Shaping a minibinder around the strands of a BsuPI domain protein

One isoleucine on a strand of this target meets the starting binder in two ways: a helix leans on it while a binder strand pairs with its backbone. The target is an intracellular proteinase inhibitor BsuPI domain-containing protein from Capsulimonas corticalis, and the binder is a 70-residue miniprotein with three helices and a closing strand. All structures and binding effects here are model predictions, so experiments might show something different.

Target sequence: MKMLTPKNTILVLSVWAMLAYANDAHAGVAPKKTTASSNAAQPLRATLTLKTIHPSFYADEPVVVDATVKNISRSPVSVQITGPADAYEITVVQHPGNESRKSLYYDDLSNRHELLSIRIQPLKLGEQYTERMNLSRLYDLTLNGKYQVQMNWKVSFAEDASTVDHLSSDTQFFVANDNKPTAEK

Starting binder: SLTRKQLRRLKRVLRRERKKSKGKERKFFKFLEKIVDKMLKNGISKEDLIIYAMTYAAESDIEATIVLYN

Here is the predicted structure of the unmutated complex.
Amino acid sequence: MKMLTPKNTILVLSVWAMLAYANDAHAGVAPKKTTASSNAAQPLRATLTLKTIHPSFYADEPVVVDATVKNISRSPVSVQITGPADAYEITVVQHPGNESRKSLYYDDLSNRHELLSIRIQPLKLGEQYTERMNLSRLYDLTLNGKYQVQMNWKVSFAEDASTVDHLSSDTQFFVANDNKPTAEK
Amino acid sequence: SLTRKQLRRLKRVLRRERKKSKGKERKFFKFLEKIVDKMLKNGISKEDLIIYAMTYAAESDIEATIVLYN
């Protein structure tokens, strides 16, 4: 049984060998080694896709974003699935302007009580992992206008001897209040 | 970062889990014990431990959850 609630020095461990894999015989692209922290000219081994469920939202409507990591290479990859402020970073900017105000909830995630948290999802060629996020819980998105979301998710490829790469993606959405947007402010 | 006391505690737990496990899981715990030994000797960071675990898990097709509390 997994226990995530902190208790006086309780360590919870769970390790599963993934014996079954998708029987889909993906003959996907087997790109060369890719390092996301280096040059942009290298072939990608995995993709991060960031997509809002709608192109625009009312100010009182949760802004929902799907983030999908897909392995498109023969080199196995793993992602940490410990959530925002740990596994990945999300930055929201309102145009024209600066980064939107982070919520107290998002700030508090950076002050985790766990001494160590490792939650790993391995992905073989063609496999993917999707996380659905309520972005309104992470940022104050109540001002009308255009927003840009950037995400940076840490991954590790098996062939890259204990290194981390970063997958990046961005998308945009609009917030409109009372059907009268004020985006050009 | 983890203290030496916390690292020794982690190693004891990993050893216990290794003794209960077999196959891929046993090898994974054995690997993690070795990394913790390196952390005790020369201060490899907690972040490096996580990266080592991620790389091994990718290579070995292991889904893992490891959480250490105060």

That isoleucine is Ile120. The binder's strand runs along the target from Leu115 to Ile120, and its third helix reaches across to the target's Pro76 to Gln80 and Val155 to Val164. Each round makes substitutions in the best design so far and is judged against it.

Round 1 changes phenylalanine 28 to methionine in the binder's second helix, where the ring rests on the target's Val15. The variant ranks far worse. The model cannot place it reliably, so its contacts are unknown, but a flexible chain may be a poor replacement for a rigid aromatic ring. Phe28 stays.

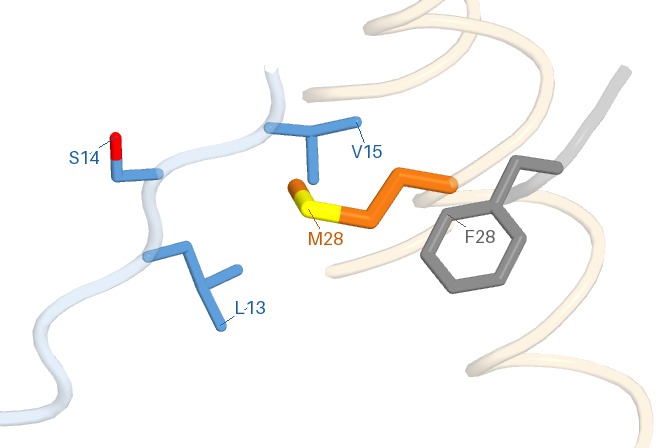
Phenylalanine 28 to methionine, overlaid on the earlier pose near Leu13, Ser14 and Val15, with the old side chain gray, the new one orange and target residues blue. Here and below, any dashes link polar atoms that lie close in one sampled model; the text counts only contacts that most of the models share.

Round 2 combines alanine 58 to histidine with glutamate 63 to glutamine. Ala58, in the third helix, nestles among the target's Pro76, Val77, Ser78 and Ala158, while Glu63 makes a backbone hydrogen bond to the target's Trp16. Predicted binding is greatly reduced, and both are dropped. No dependable pose emerges. Histidine may be too bulky for that niche, though the pairing leaves the blame uncertain.

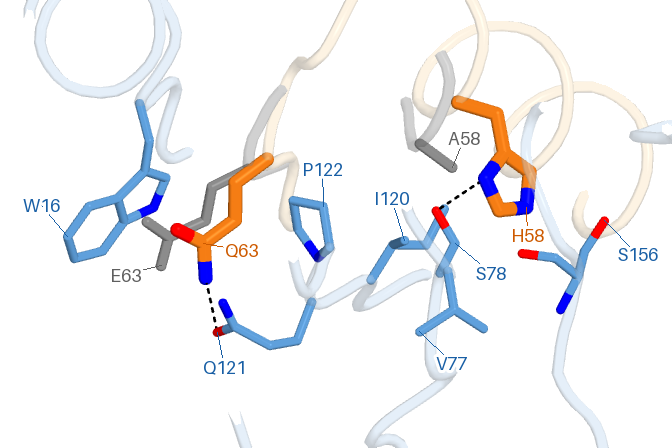
Alanine 58 to histidine and glutamate 63 to glutamine, with the target's Trp16, Val77, Ser78 and Gln121.

Round 3 takes threonine 55 to asparagine and glutamate 59 to lysine, both in the third helix. Thr55 hydrogen bonds to the target's Ser156 and the backbone of Ser162, and Glu59 lies against its Ala158. Predicted affinity rises, and both substitutions are carried forward. Asn55 now bonds to the target backbone at Phe157 and Asp160, while Lys59 keeps the Ala158 contact. An amide suits exposed backbone groups, and lysine may suit a loop bearing an aspartate, but neither can be credited alone.

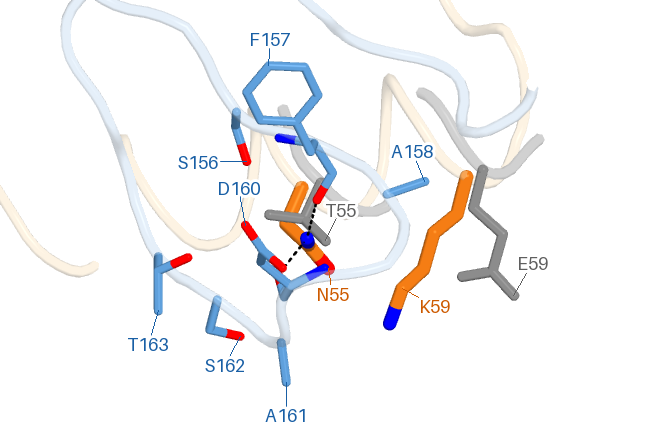
Threonine 55 to asparagine and glutamate 59 to lysine, beside the target's Phe157, Ala158, Asp160 and Ser162.

In round 4, the binder's strand receives isoleucine 66 to methionine and valine 67 to alanine. Ile66 touches the target's Val12 and pairs with the backbone of Ile118, and Val67 touches its Glu114. The result scores far below the best design so far and is discarded. Its placement is too uncertain to read. Both original residues branch at the beta carbon, a shape that favors strands, so losing them may loosen this one.

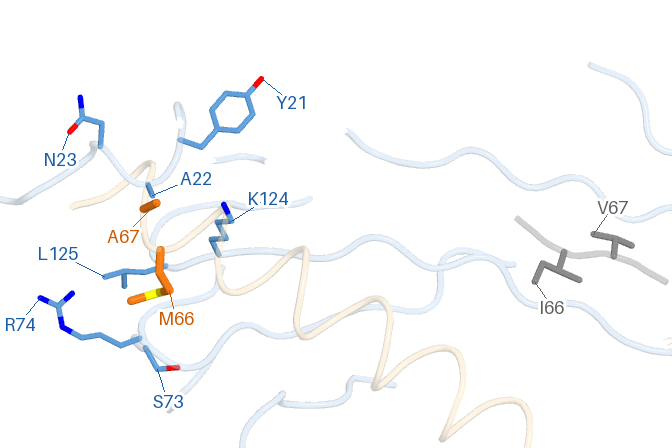
Isoleucine 66 to methionine and valine 67 to alanine, overlaid on the earlier pose, with the target's Tyr21, Ala22, Asn23 and Lys124.

Round 5 tries lysine 59 to alanine and valine 67 to leucine, at the binder's contacts with the target's Ala158 and Glu114 respectively. Predicted affinity falls sharply, so neither is kept. The binder settles differently: Ala59 hardly reaches Ala158, and Leu67 meets the target's Leu115 and Ser117. The binder's Lys46, Leu49 and Asn55 also lose contacts. Position 67 may need valine's branching, although the shortened side chain at 59 could equally be responsible.

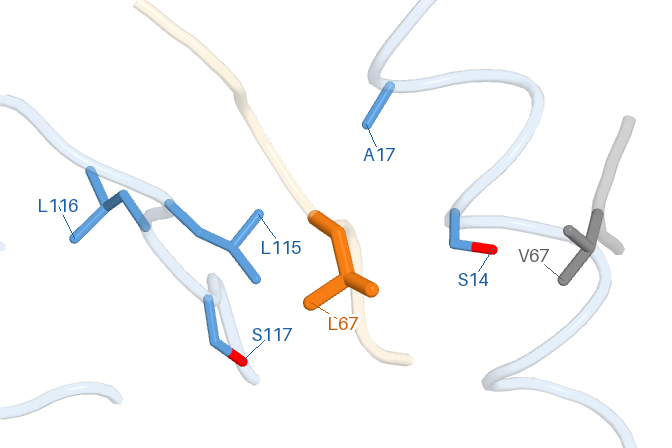
Valine 67 to leucine, with the old binder overlaid on the new pose near the target's Leu115, Leu116 and Ser117.

Round 6 changes only lysine 59 to leucine, again next to the target's Ala158. This variant ranks far worse, and Lys59 remains. There is no trustworthy structure to explain why. Since glutamate and lysine both fit here, the position may prefer a long side chain with a charged tip to a purely greasy one.

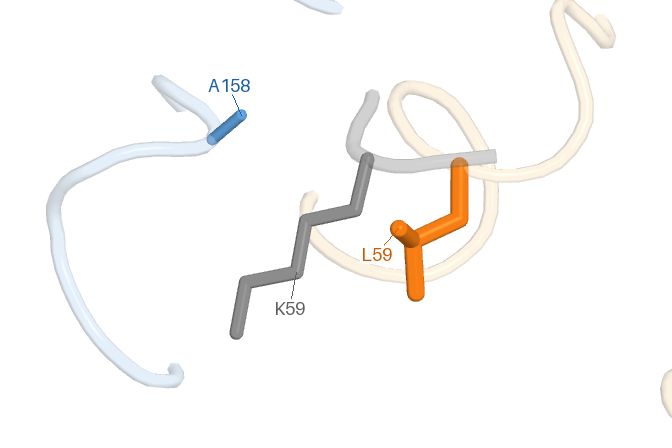
Lysine 59 to leucine, overlaid on the earlier pose beside the target's Ala158.

Round 7 turns glutamate 63 to serine at the start of the binder's strand, where the glutamate now only grazes the target's Ile120, Gln121 and Pro122. Predicted binding is improved, making this the best design so far. Ser63 hydrogen bonds to the target's Gln121 and lies against Trp16, pairing with its backbone. Elsewhere, the binder's first two helices gain contacts while its Asp61 and Ile66 lose some. A short polar side chain probably fits between the neighboring target segments more easily than a long charged one.

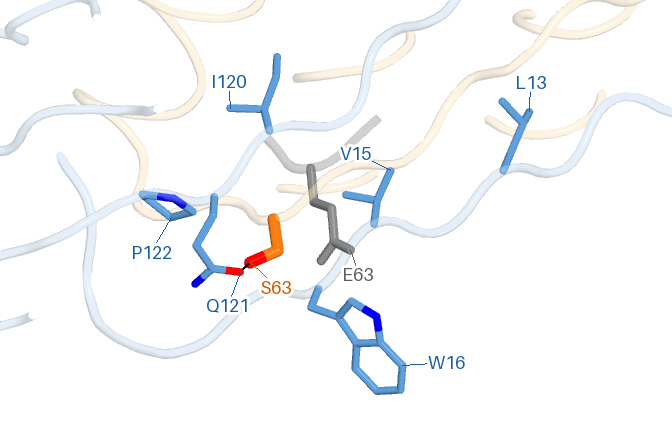
Glutamate 63 to serine, among the target's Trp16, Ile120, Gln121 and Pro122.

Round 8 moves one position along the strand, with alanine 64 to valine. Ala64 pairs with the backbone of the target's Ile120. The new design ranks better and is carried forward. Val64 keeps the same bond, the binder's Asp61 regains the target's Lys124, and its Phe28 and Phe29 leave the target's Val15 for Ile10. A little more nonpolar bulk may suit the spot, but the local contacts do not explain the gain.

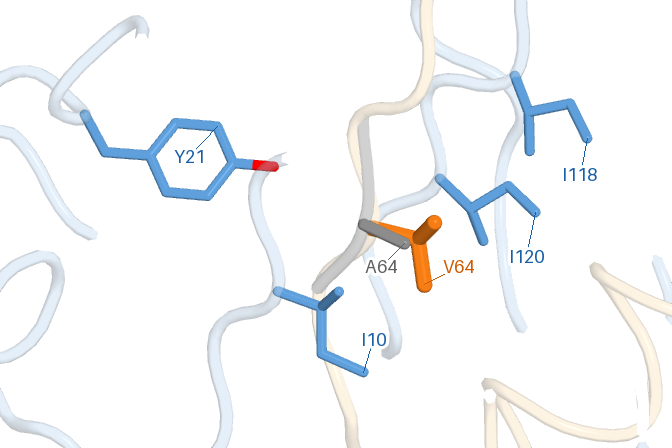
Alanine 64 to valine, with the old binder overlaid on the new pose near the target's Ile10, Ile118 and Ile120.

Round 9 trims isoleucine 51 to alanine in the third helix, where it covers the target's Ser162, Thr163 and Val164. Predicted binding is essentially unchanged, and Ile51 stays. Ala51 retains only Thr163, while the binder's Ile50 and Val64 pick up the target's Ile118 and Ile120. Either those contacts compensate, or covering this partly polar loop adds little.

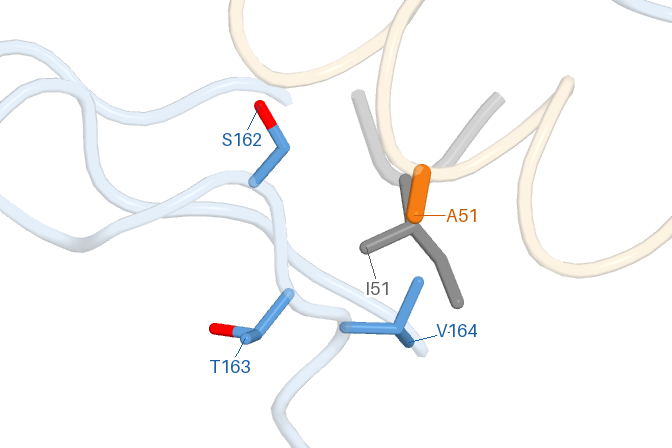
Isoleucine 51 to alanine, facing the target's Ser162, Thr163 and Val164.

Round 10 pairs tyrosine 52 to lysine with threonine 65 to aspartate. The binder's Tyr52 rests on the target's Ser162, and its Thr65 touches Leu11 while pairing with the backbone of Ile10 and Val12. The variant ranks about level and is not adopted. Lys52 scarcely reaches Ser162, and Asp65 trades the old contacts for a salt bridge to the target's Arg119. The gains and losses may cancel.

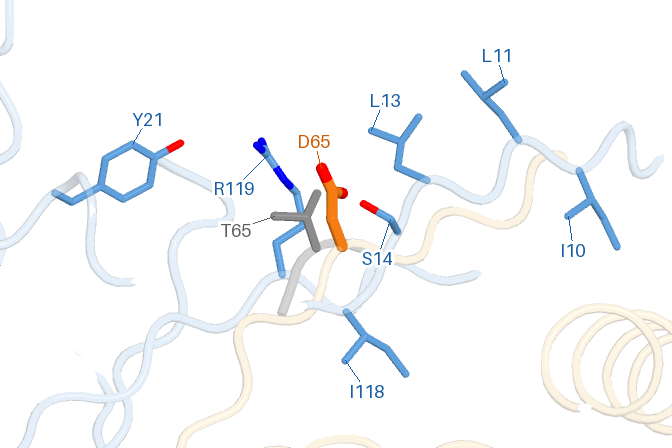
Threonine 65 to aspartate, with the target's Ile10, Leu11 and Arg119.

Round 11 makes threonine 65 to aspartate alone, at the same contact with the target's Ile10 to Val12. Predicted affinity holds steady, so Thr65 remains. Asp65 again bridges to the target's Arg119, this time also pairing with the backbone of Ser14. The salt bridge may only repay what threonine supplied, and the similar results suggest that the binder's Tyr52 matters little.

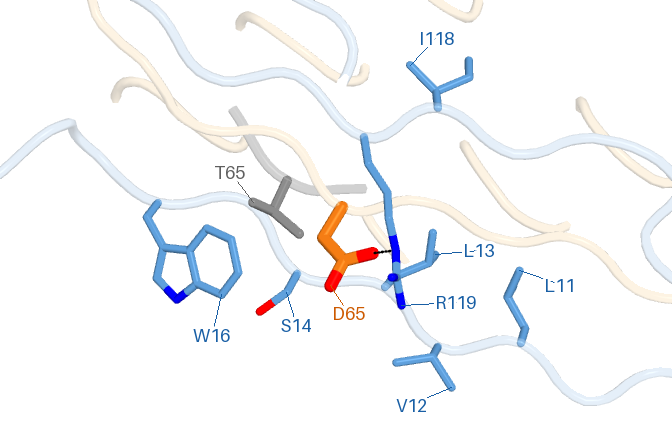
Threonine 65 to aspartate, between the target's Leu11, Ser14 and Arg119.

Round 12 changes isoleucine 50 to threonine, a third-helix position that just brushes the target's Gln80, Ser117, Ile118 and Ile120. The ranking hardly moves, and Ile50 is retained. Thr50 is similarly distant, which probably explains why a more polar residue is tolerated.

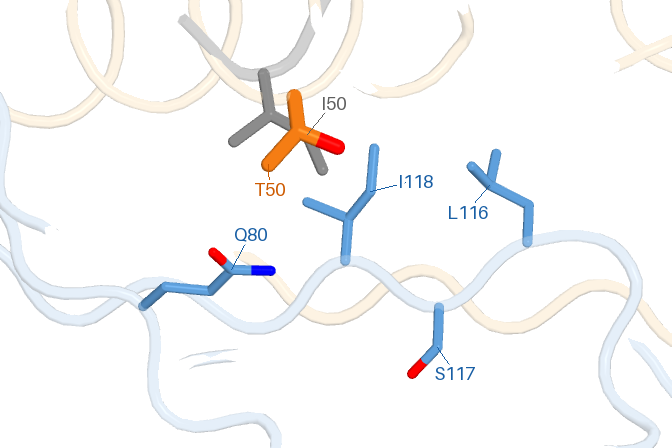
Isoleucine 50 to threonine, near the target's Gln80, Leu116, Ser117 and Ile118.

Round 13 joins isoleucine 51 to alanine with aspartate 61 to glycine. Ile51 covers the target's Ser162 to Val164, and Asp61, in the loop before the binder's strand, forms a salt bridge with the target's Lys124 despite the nearby negative Glu127. The pair scores below the best design so far and is dropped. Ala51 again keeps only Thr163, and Gly61 merely skims the target's Pro122. Because Ala51 alone makes no clear difference, glycine is the likely cause, through the lost salt bridge or a floppier loop.

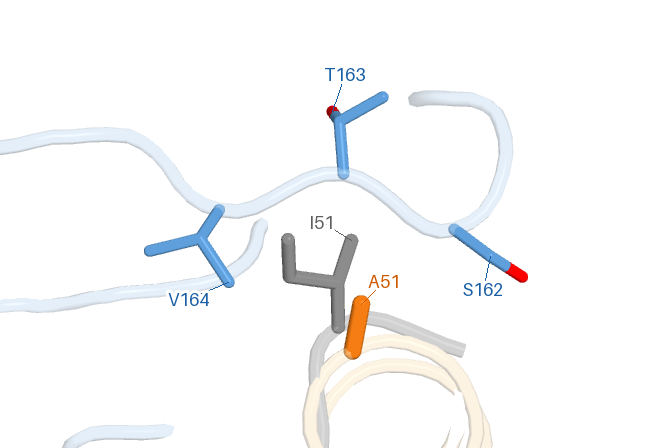
Isoleucine 51 to alanine, beside the target's Ser162, Thr163 and Val164.

Round 14 shortens isoleucine 62 to alanine in that same loop, where it lightly touches the target's Asn8, Ile10, Ile120 and Pro122. Predicted binding is greatly reduced, so Ile62 stays. Ala62 makes only faint contacts, and the binder's Leu10, Tyr52 and Ala58 lose some of theirs. The direct contacts do not account for so large a drop; isoleucine may help hold the binder's helix and strand in position.

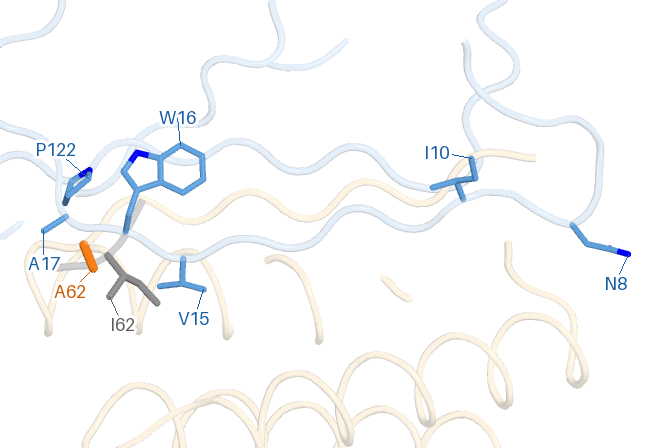
Isoleucine 62 to alanine, with the target's Asn8, Ile10, Trp16 and Pro122.

Round 15 substitutes valine 64 to proline, at the backbone pairing with the target's Ile120. Predicted affinity stays about the same, and valine is kept. The binder repositions and its Ser63 loses the bond to the target's Gln121, but Pro64 presses against Ile120 and still bonds to its backbone. Proline has no amide hydrogen, so this position presumably needs only its carbonyl and a compact nonpolar side chain.

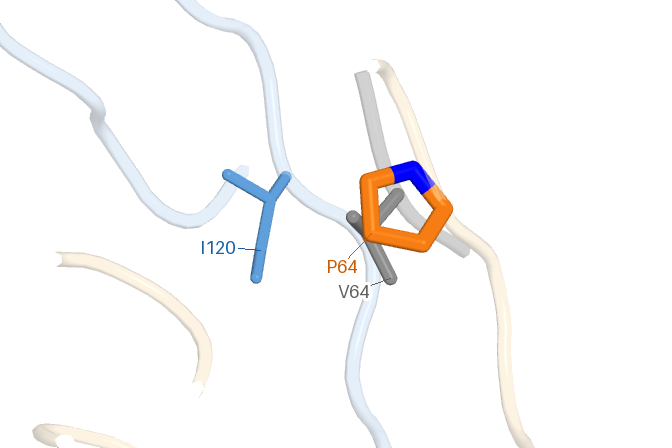
Valine 64 to proline, with the old binder overlaid on the new pose at the target's Ile120.

Round 16 swaps isoleucine 51 to leucine over the target's Ser162 to Val164. The variant scores on a par with the best design so far and does not replace it. Leu51 covers the same residues, suggesting that exact shape is unimportant here.

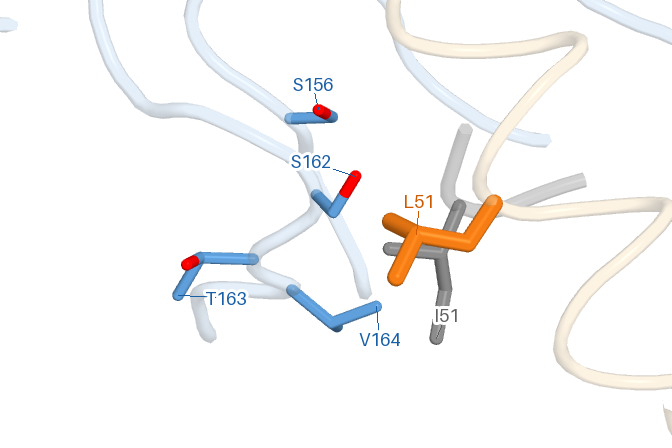
Isoleucine 51 to leucine, with the target's Ser156, Ser162, Thr163 and Val164.

The best design overall comes from round 8 and carries Asn55, Lys59, Ser63 and Val64. It ranks far better than the start, and its interface is predicted with confidence.

Final binder: SLTRKQLRRLKRVLRRERKKSKGKERKFFKFLEKIVDKMLKNGISKEDLIIYAMNYAAKSDISVTIVLYN

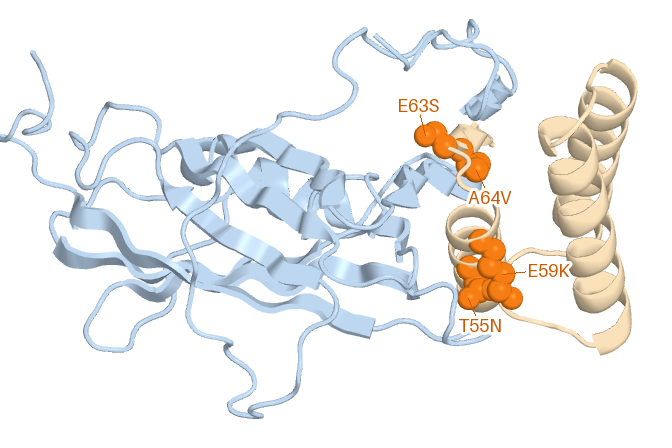
The whole final complex, with the target pale blue, the binder pale orange and side chains that differ from the start as orange spheres.

The predictions favor a binder strand that pairs with the target's Leu115 to Ile120 on one side and, less consistently across models, with Asn8 to Ser14 on the other. Along it they prefer serine at 63 near the target's Gln121, a compact nonpolar residue at 64, and the branched Ile66 and Val67, though those two were changed only in combinations. The preceding binder loop does best with Asp61 facing the target's Lys124 and a bulky Ile62.

In the third helix, the favored arrangement keeps the untested Met54 against the target's Val79, Ile120 and Val155, a small Ala58, and Asn55 with Lys59 at the target's Phe157 to Asp160. Binder positions 50, 51, 52 and 65 tolerate the changes tried. The predictions argue against replacing the binder's Phe28 with methionine, putting leucine at 59 or trimming Ile62, and, less certainly, against bulk at 58, glycine at 61 or lost branching at 66 and 67.